A nanobody against a plant UDP-glycosyltransferase

The target is a UDP-glycosyltransferase 74E2-like protein from flowering plants, possibly a single domain of it. The site spans helical surface, a short stretch of strand and the neighbouring loops.

Target sequence: MLLNCNQVVEWMTKRLPTPLLTIGPAVPSMYLDKRVAGDKDYGLNLFKPDKGSCMNWLDKRAARSVVYVSFGSMAALSAEQIEEIAWGLRRSNTYFLWVLRSDQDDKLPGEFLMETAEKGLIVRWCSQLEVLAREAIGCFITHCGWNSTLEALSTGVAMVGMPQWTDQTTNAKLVMDVWRIGVRARPDDKGIVSREEVERCIVEVMEGERGKQIKKNAIKWKNLAREAVDEGGSSDKNIDGFIAKLVSLKCDCLRK

Starting nanobody: QVQLQESGGGLVMTGGSLRLSCAVSGRTLDRLAMAWFRQAPGKEREFVSGMFSGPNATYSADSVKDRFTISRDKTKNTVYLQMNSLKPEDTAVYYCAADESGLLVSINDPDLYDYWGQGTQVTVSS

The two are predicted to dock like this:
């Protein structure tokens, strides 16, 4: 089973244009297809699960009530941007799980911590794929790195894109305009996404008619990813079909 | 690896004061989120007061926030709970707890704390 996931990832790597594809850890089938819930631990331990506290906390939250915030290991957000995200989360009045690097956690305002003392969890690391697979997650605020984008697509999680550099701007465009599983946060003239814009994006993704449509689209893409990873011995035909759809849609986006 | 030792409990009259101490070893206090919990007989463990990792930010349960103050002494690597205007309903075993994995915003959730002290009894008599 894990070999099937690795085969899918390796196969996609060989067929998708470099550098459009950045591959993280293989996506185990248990995260794509709940039918194999008993195969949660593949014996290879490709993911380092946390001590259970993060997942236990998430499991106490209502479905789709938590905003998950993570910007990848290479992102170094300014103190101003961290503060704006923090107050955006506070303004949205949602539960949150925020992965924040140790060199950035002292940038959080003390008042924010006090005002959200029962609403969130801030950690230095968590198993991102396991987090995204939880039903509690309603929204993923991300820089839209390719690995994080694929993980959200594969788990059916709606996104708020905050691209920083490289292919992230293109990925954010795919998320919003092509796959329609999220929105892109708009920076101000200083390049900072304001707390008002953070709040607006969270509300747009998680509530209302657009949020319902985004959720429908995210579920469709999750199902397509599951079908491409056939439990009965994934056929190259199913995988080819999924990759062809991804490439076709990306090529149309780039031509515009 | 992180070890917590509470002290300072005892018997006190209604309206009195106590100061609980939690000596921390195995990790510097600056890198820990710390909290006090209490458990009365036959009741569930409840959050009392906590201190976030990093800046001077604390949070206390509504029932004690005007009477109890959490603080720290970095030189002694010790966390304190100053309890004033004590009431009979404050009678409980008080536990010190620590989370070493990072900033903890859901500071009132006992399941997020990795390390616990043995507890110290506080008894408030009429």
């Amino acid at each position: 089973m894990l070999l099937n996931c690795n085969q899918v990832v390796e196969w996609m790597t060989k067929r998708l244009p470099t550098p459009l594809l950045t591959i993280g850890p293989a996506v185990p089938s248990m995260y794509l297809d709940k039918r194999v819930a008993g195969d949660k631990d593949y014996g290879l331990n490709l993911f380092k699960p946390d001590k259970g506290s993060c997942m236990n906390w998430l499991d106490k939250r209502a479905a789709r009530s938590v905003v998950y915030v993570s910007f990848g290991s290479m992102a170094a957000l300014s103190a101003e941007q961290i503060e704006e995200i923090a107050w955006g989360l506070r303004r949205s009045n949602t539960y949150f799980l925020w992965v924040l690097r140790s060199d950035q956690d002292d940038k959080l305002p003390g008042e924010f911590l006090m005002e959200t003392a029962e609403k969130g969890l801030i950690v230095r690391w968590c198993s991102q794929l396991e987090v995204l697979a939880r039903e509690a997650i309603g929204c993923f605020i991300t820089h839209c790195g390719w690995n994080s984008t694929l993980e959200a697509l594969s788990t059916g999680v709606a996104m708020v894109g905050m691209p920083q550099w490289t292919d992230q701007t293109t990925n954010a465009k795919l998320v919003m305009d092509v796959w329609r599983i999220g929105v892109r946060a708009r920076p101000d003239d200083k390049g900072i996404v304001s707390r008002e814009e953070v709040e607006r994006c969270i509300v747009e993704v998680m509530e209302g008619e657009r949020g319902k449509q985004i959720k429908k689209n995210a579920i469709k893409w999750k199902n397509l990813a599951r079908e491409a990873v056939d439990e009965g011995g994934s056929s190259d035909k199913n995988i080819d079909g999924f990759i062809a759809k991804l490439v076709s849609l990306k090529c149309d986006c780039l031509r515009k | 690896q992180v070890q917590l030792q509470e002290s300072g409990g005892g018997l006190v009259m209604t309206g009195g004061s106590l100061r609980l101490s939690c000596a921390v070893s195995g990790r510097t206090l600056d890198r820990l989120a710390m909290a006090w919990f209490r458990q009365a007989p036959g009741k569930e463990r409840e959050f009392v007061s906590g201190m976030f990792s990093g800046p001077n930010a604390t949070y206390s349960a509504d029932s004690v926030k005007d009477r109890f103050t959490i603080s720290r002494d970095k030189t002694k690597n010790t966390v304190y709970l100053q309890m004033n205007s004590l009431k009979p309903e404050d009678t409980a075993v008080y536990y010190c707890a620590a989370d070493e994995s990072g900033l903890l915003v859901s500071i009132n959730d006992p399941d997020l704390y990795d390390y616990w002290g043995q507890g110290t009894q506080v008894t408030v008599s009429s």

Numbering runs sequentially along each chain, without an antibody scheme. The structures and every shift in binding are computed predictions, unconfirmed by measurement.

At the start, the nanobody's CDR2 lies against the target's G110, L113, M114, A117 and E118, while CDR3 reaches the target's W57, K60, F96 and A117 to I122. Each mutant is compared with the incumbent, the best design so far, and all swaps are in the nanobody.

The first mutant combines S to Y at position 101 with L to W at position 112, and is far less likely to bind, by the model. In CDR3, S101 grazes the target's R124 and L112 rests against its S53 and L121. The mutant cannot be placed reliably, perhaps because the rings need more room.

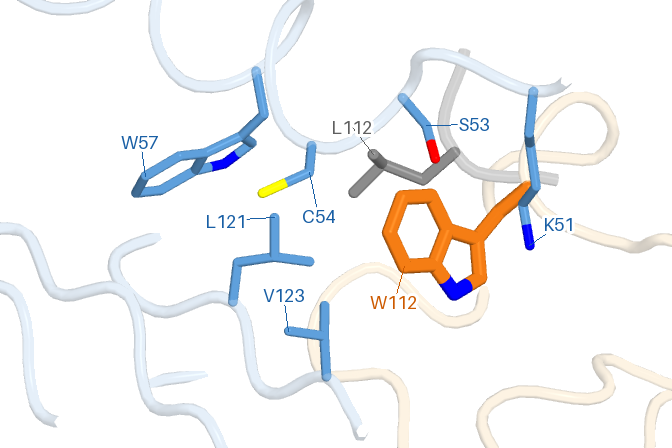
L to W at position 112 near the target's S53, W57 and L121, with the old side chain gray, the new one orange and target residues blue. Dashes in these pictures mark polar contacts in a single prediction; the description keeps to bonds found in a majority of the models.

In CDR2, T to V at position 58 with Y to D at position 59 has a strongly negative predicted effect. T58 only brushes the target's M114, but Y59 covers its A117 and hydrogen-bonds to its E118. No dependable complex emerges. Aspartate would remove the ring and bring like charges together, a plausible cause.

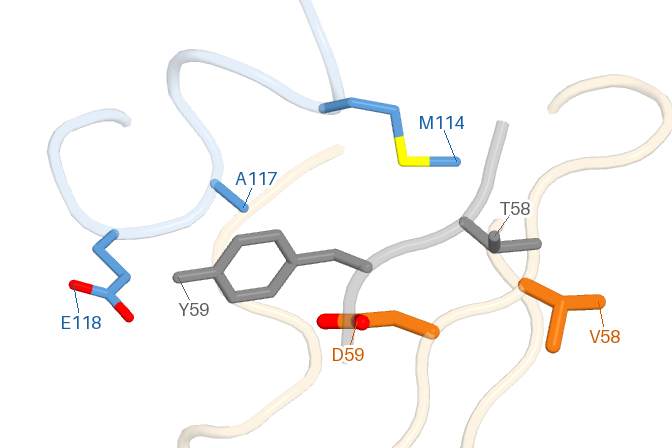
Y to D at position 59 and T to V at position 58, with the target's M114, A117 and E118.

Pairing L to Q at position 104 with L to M at position 112 is predicted to impair binding. Q104 meets the target's L113 and forms a backbone hydrogen bond with its I122, which leucine hardly reached. M112 keeps the old contacts and adds the target's W57. These gains do not explain the decline.

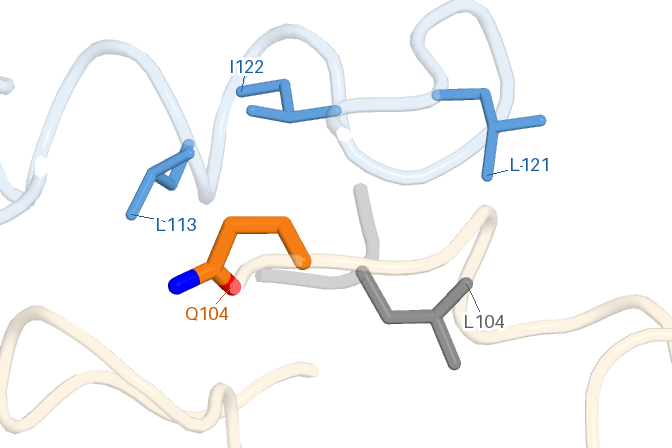
L to Q at position 104, with the target's L113, L121 and I122.

With F to W at position 52 and N to D at position 108, predicted binding falls sharply. F52 sits on the target's hydrophobic L113, M114 and A117, and N108 hydrogen-bonds to its E118. The mutant's placement is uncertain. Tryptophan may overfill the patch, or aspartate, lacking the amide's hydrogen-bond donor, may repel the glutamate.

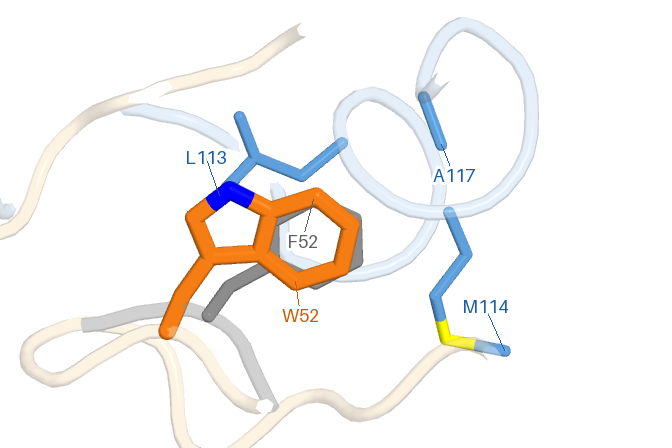
F to W at position 52, with the target's L113, M114 and A117.

The next mutant, T to Q at position 58 and D to S at position 109, is much less likely to bind in the model. T58 is marginal, whereas D109 forms a salt bridge with the target's K60. Neutral serine cannot replace that pairing, which may be why no convincing complex forms.

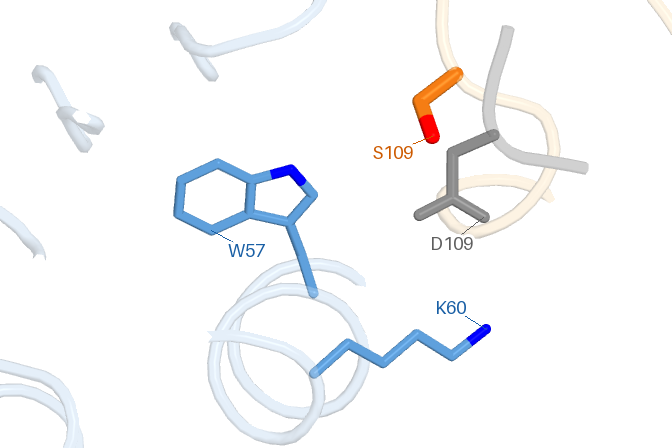
D to S at position 109, with the target's W57 and K60.

A to H at position 57 and S to W at position 101 are together predicted to impair binding severely, leaving no trustworthy arrangement. The small A57 lies against the target's G110, where the missing side chain permits a close approach. Histidine could obstruct this, as could tryptophan beside the target's R124.

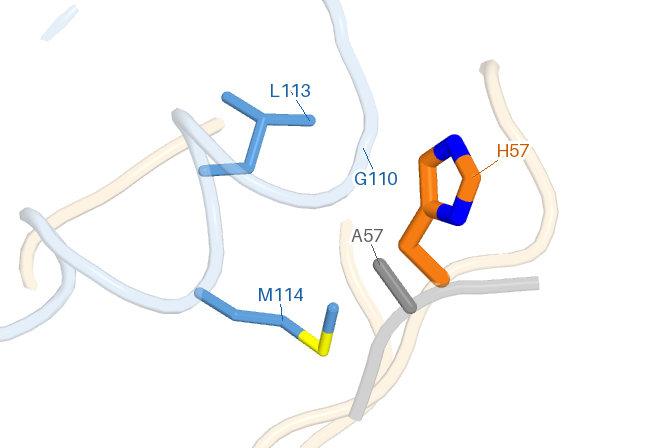
A to H at position 57, with the target's G110, L113 and M114.

For F to Y at position 52 with V to L at position 105, the predicted effect is strongly negative. F52 occupies its hydrophobic patch, and V105 nestles among the target's F96, G120 and I122. Adding just a hydroxyl and a carbon leaves the model unable to settle on a complex, suggesting that at least one fit is tight.

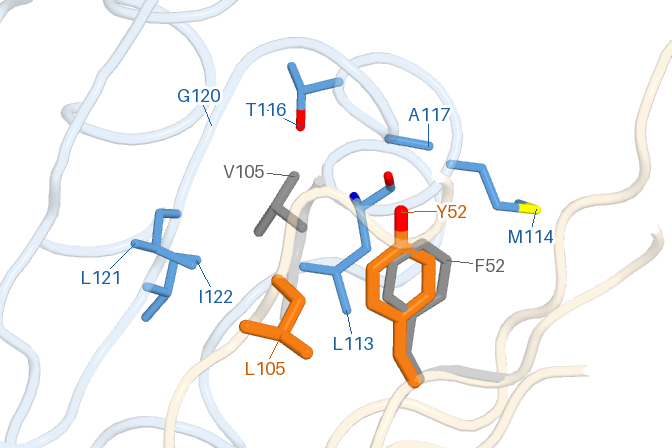
V to L at position 105 and F to Y at position 52, overlaid on the incumbent's pose by the target's L113, A117 and I122.

Combining A to P at position 57 with N to Y at position 108 makes binding far less likely, by the model. The old contacts, with the target's G110 and E118 respectively, give way to an unresolved complex. Proline might distort CDR2, or tyrosine might crowd the glutamate.

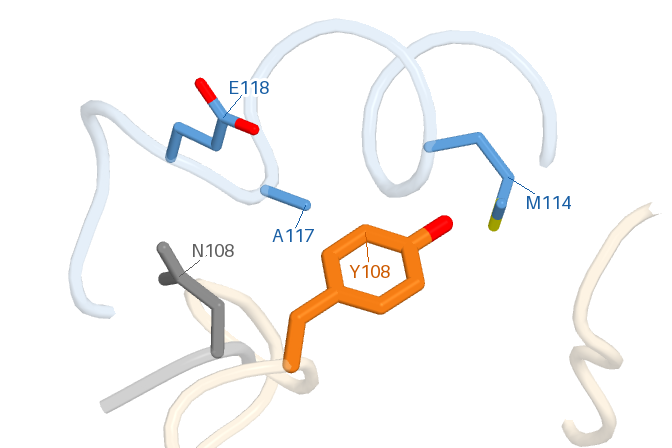
N to Y at position 108, with the target's M114, A117 and E118.

L to G at position 104 with D to Y at position 109 is predicted to impair binding. Glycine, like the leucine, skims the target's I122. Y109 leans on the target's W57 and K60 but gives up the salt bridge. Elsewhere, F52 loses the target's A117 and N108 its hydrogen bond to E118. Aromatic contact seems a poor substitute for charge, though glycine may also loosen the loop.

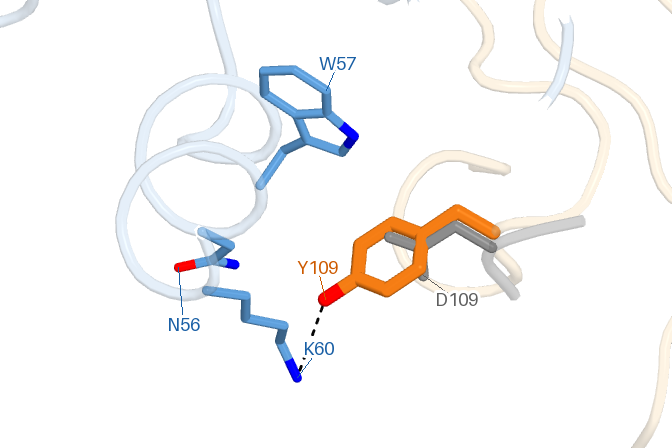
D to Y at position 109, with the target's N56, W57 and K60.

The predicted effect of G to L at position 102 with N to Y at position 108 is negative. Where glycine grazed the target's I122 and R124, leucine meets its L121, and S101 gains a backbone hydrogen bond to R124. Y108 preserves the bond to the target's E118, hinting that proline was the greater burden in the earlier pairing. However, Y59 loses E118 and F52 loses the target's A117, so CDR3 apparently gains at CDR2's expense.

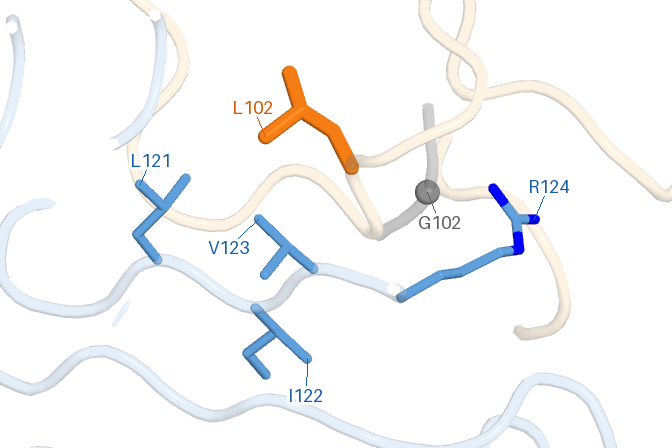
G to L at position 102, with the target's L121 to R124.

A mutant with L to P at position 103 and D to A at position 111 is less likely to bind, by the model. Proline trades glancing contacts with the target's I122 and V123 for a firmer one with its D105. Alanine scarcely reaches the target's K60, and the loss of D111's salt bridge there may outweigh that gain.

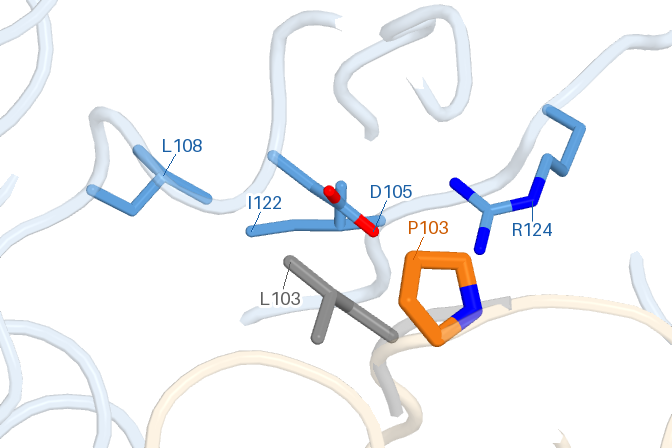
L to P at position 103, with the target's D105, L108, I122 and R124.

L to V at position 29 and P to Y at position 55 are predicted to improve binding. Position 29, in CDR1, stays clear of the target. P55 also had no lasting contact, but tyrosine lies against the target's L108, G110 and L113 and hydrogen-bonds to the backbone of its D105 and L108. A ring with a polar tip suits this mix of greasy surface and exposed backbone, although the swaps are not tested separately. Both carry forward in the new incumbent.

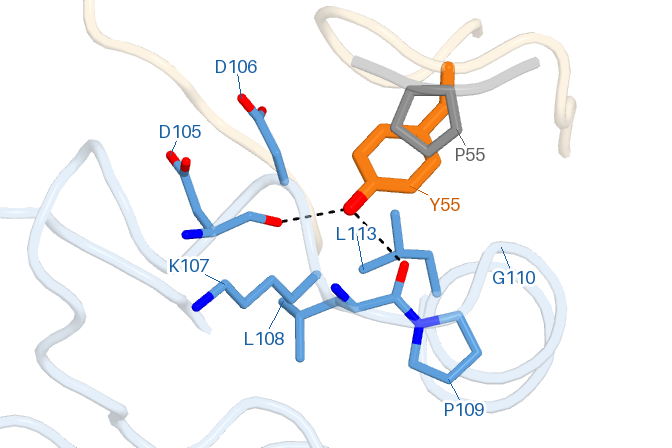
P to Y at position 55, with the target's D105 to G110 and L113.

On this background, F to V at position 52 with S to L at position 101 has a large negative predicted effect, and the complex is poorly defined. S101 has no persistent partner here, while valine would cover less of the target's L113, M114 and A117 than F52 does. With the larger rings also faring badly, phenylalanine may be the closest fit, though each replacement comes with another swap.

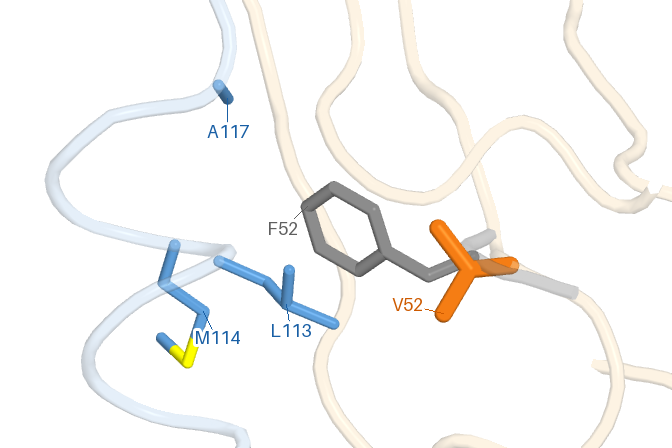
F to V at position 52, overlaid on the incumbent's pose by the target's L113, M114 and A117.

E to P at position 100 with S to G at position 101 leaves predicted binding about the same. Neither CDR3 position engages the target consistently, before or after, which may explain the tolerance. The incumbent stays.

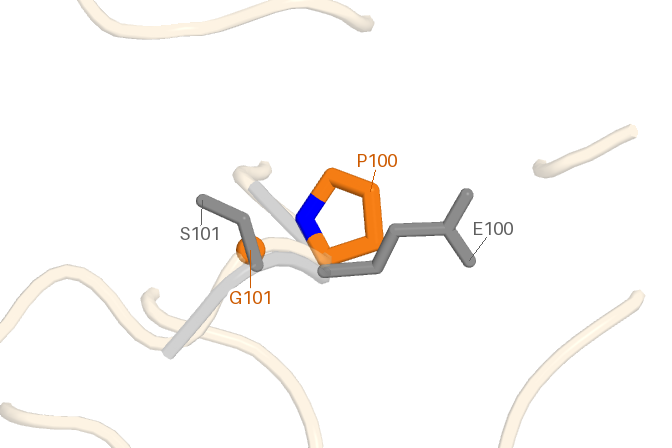
E to P at position 100 and S to G at position 101, with no target residue close enough to draw.

With N to D at position 56 and D to N at position 99, the nanobody is more likely to bind, by the model. Position 56 remains without a stable partner, and N99 gains only a faint touch on the target's F47. The contacts hardly explain the improvement, though moving a charge from CDR3 to CDR2 might influence loop shape. This mutant becomes the incumbent.

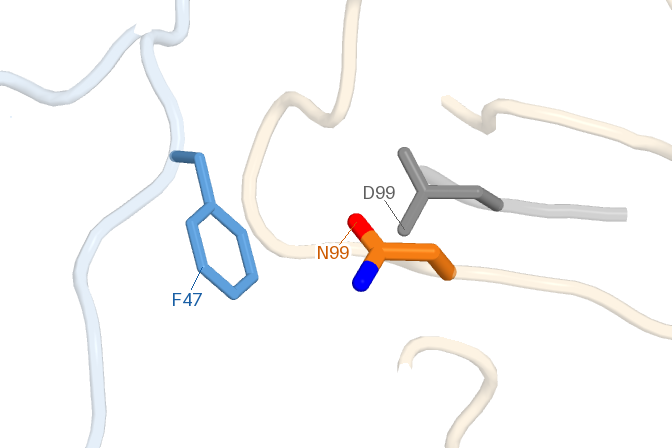
D to N at position 99, with the target's F47.

Y to W at position 59 with S to I at position 106 is predicted to impair binding greatly, with no credible placement. S106 hydrogen-bonds to the target's W57 and G120, and its backbone pairs with the target's A117 and G120. Isoleucine brings bulk and no hydroxyl to this polar network, while tryptophan could disturb Y59's bond to the target's E118.

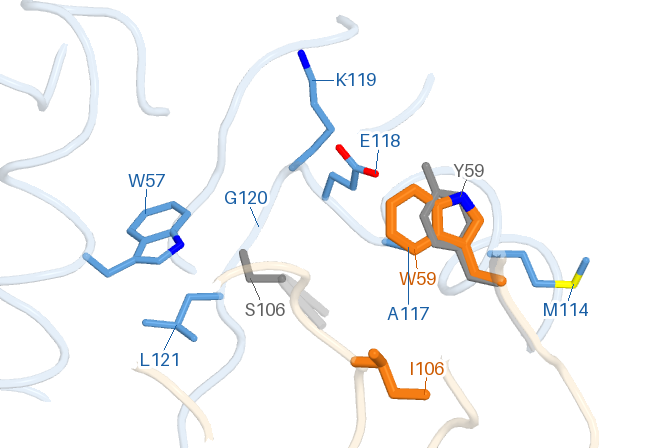
Y to W at position 59 and S to I at position 106, overlaid on the incumbent's pose by the target's W57, A117, E118 and G120.

The best design overall carries V29, Y55, D56 and N99, and is far more likely to bind than the start, by the model. In its confidently predicted interface, G54's backbone also hydrogen-bonds to the target's K107, and S101 rests on the target's F47.

Final nanobody: QVQLQESGGGLVMTGGSLRLSCAVSGRTVDRLAMAWFRQAPGKEREFVSGMFSGYDATYSADSVKDRFTISRDKTKNTVYLQMNSLKPEDTAVYYCAANESGLLVSINDPDLYDYWGQGTQVTVSS

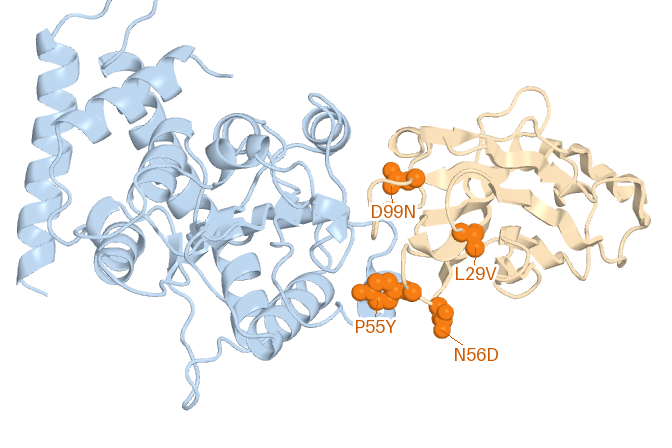
The final complex, with the target pale blue, the nanobody pale orange and side chains that differ from the start as orange spheres.

The predictions favor a binder that matches this target's hydrophobic surface closely: phenylalanine at position 52 over the target's L113, M114 and A117, small alanine at 57 against its G110, valine at 105 by its F96 and I122, and tyrosine at 55 reaching its loop around L108. They also favor serine at 106 and the backbone at 106 and 107 for hydrogen bonding, donors at 59 and 108 for the target's E118, and aspartates at 109 and 111 for its K60. Because the swaps come in pairs, these preferences are inferences. They argue against acids beside the target's E118, lost charge beside its K60, extra bulk in snug positions, and new CDR3 contacts that cost CDR2 its own.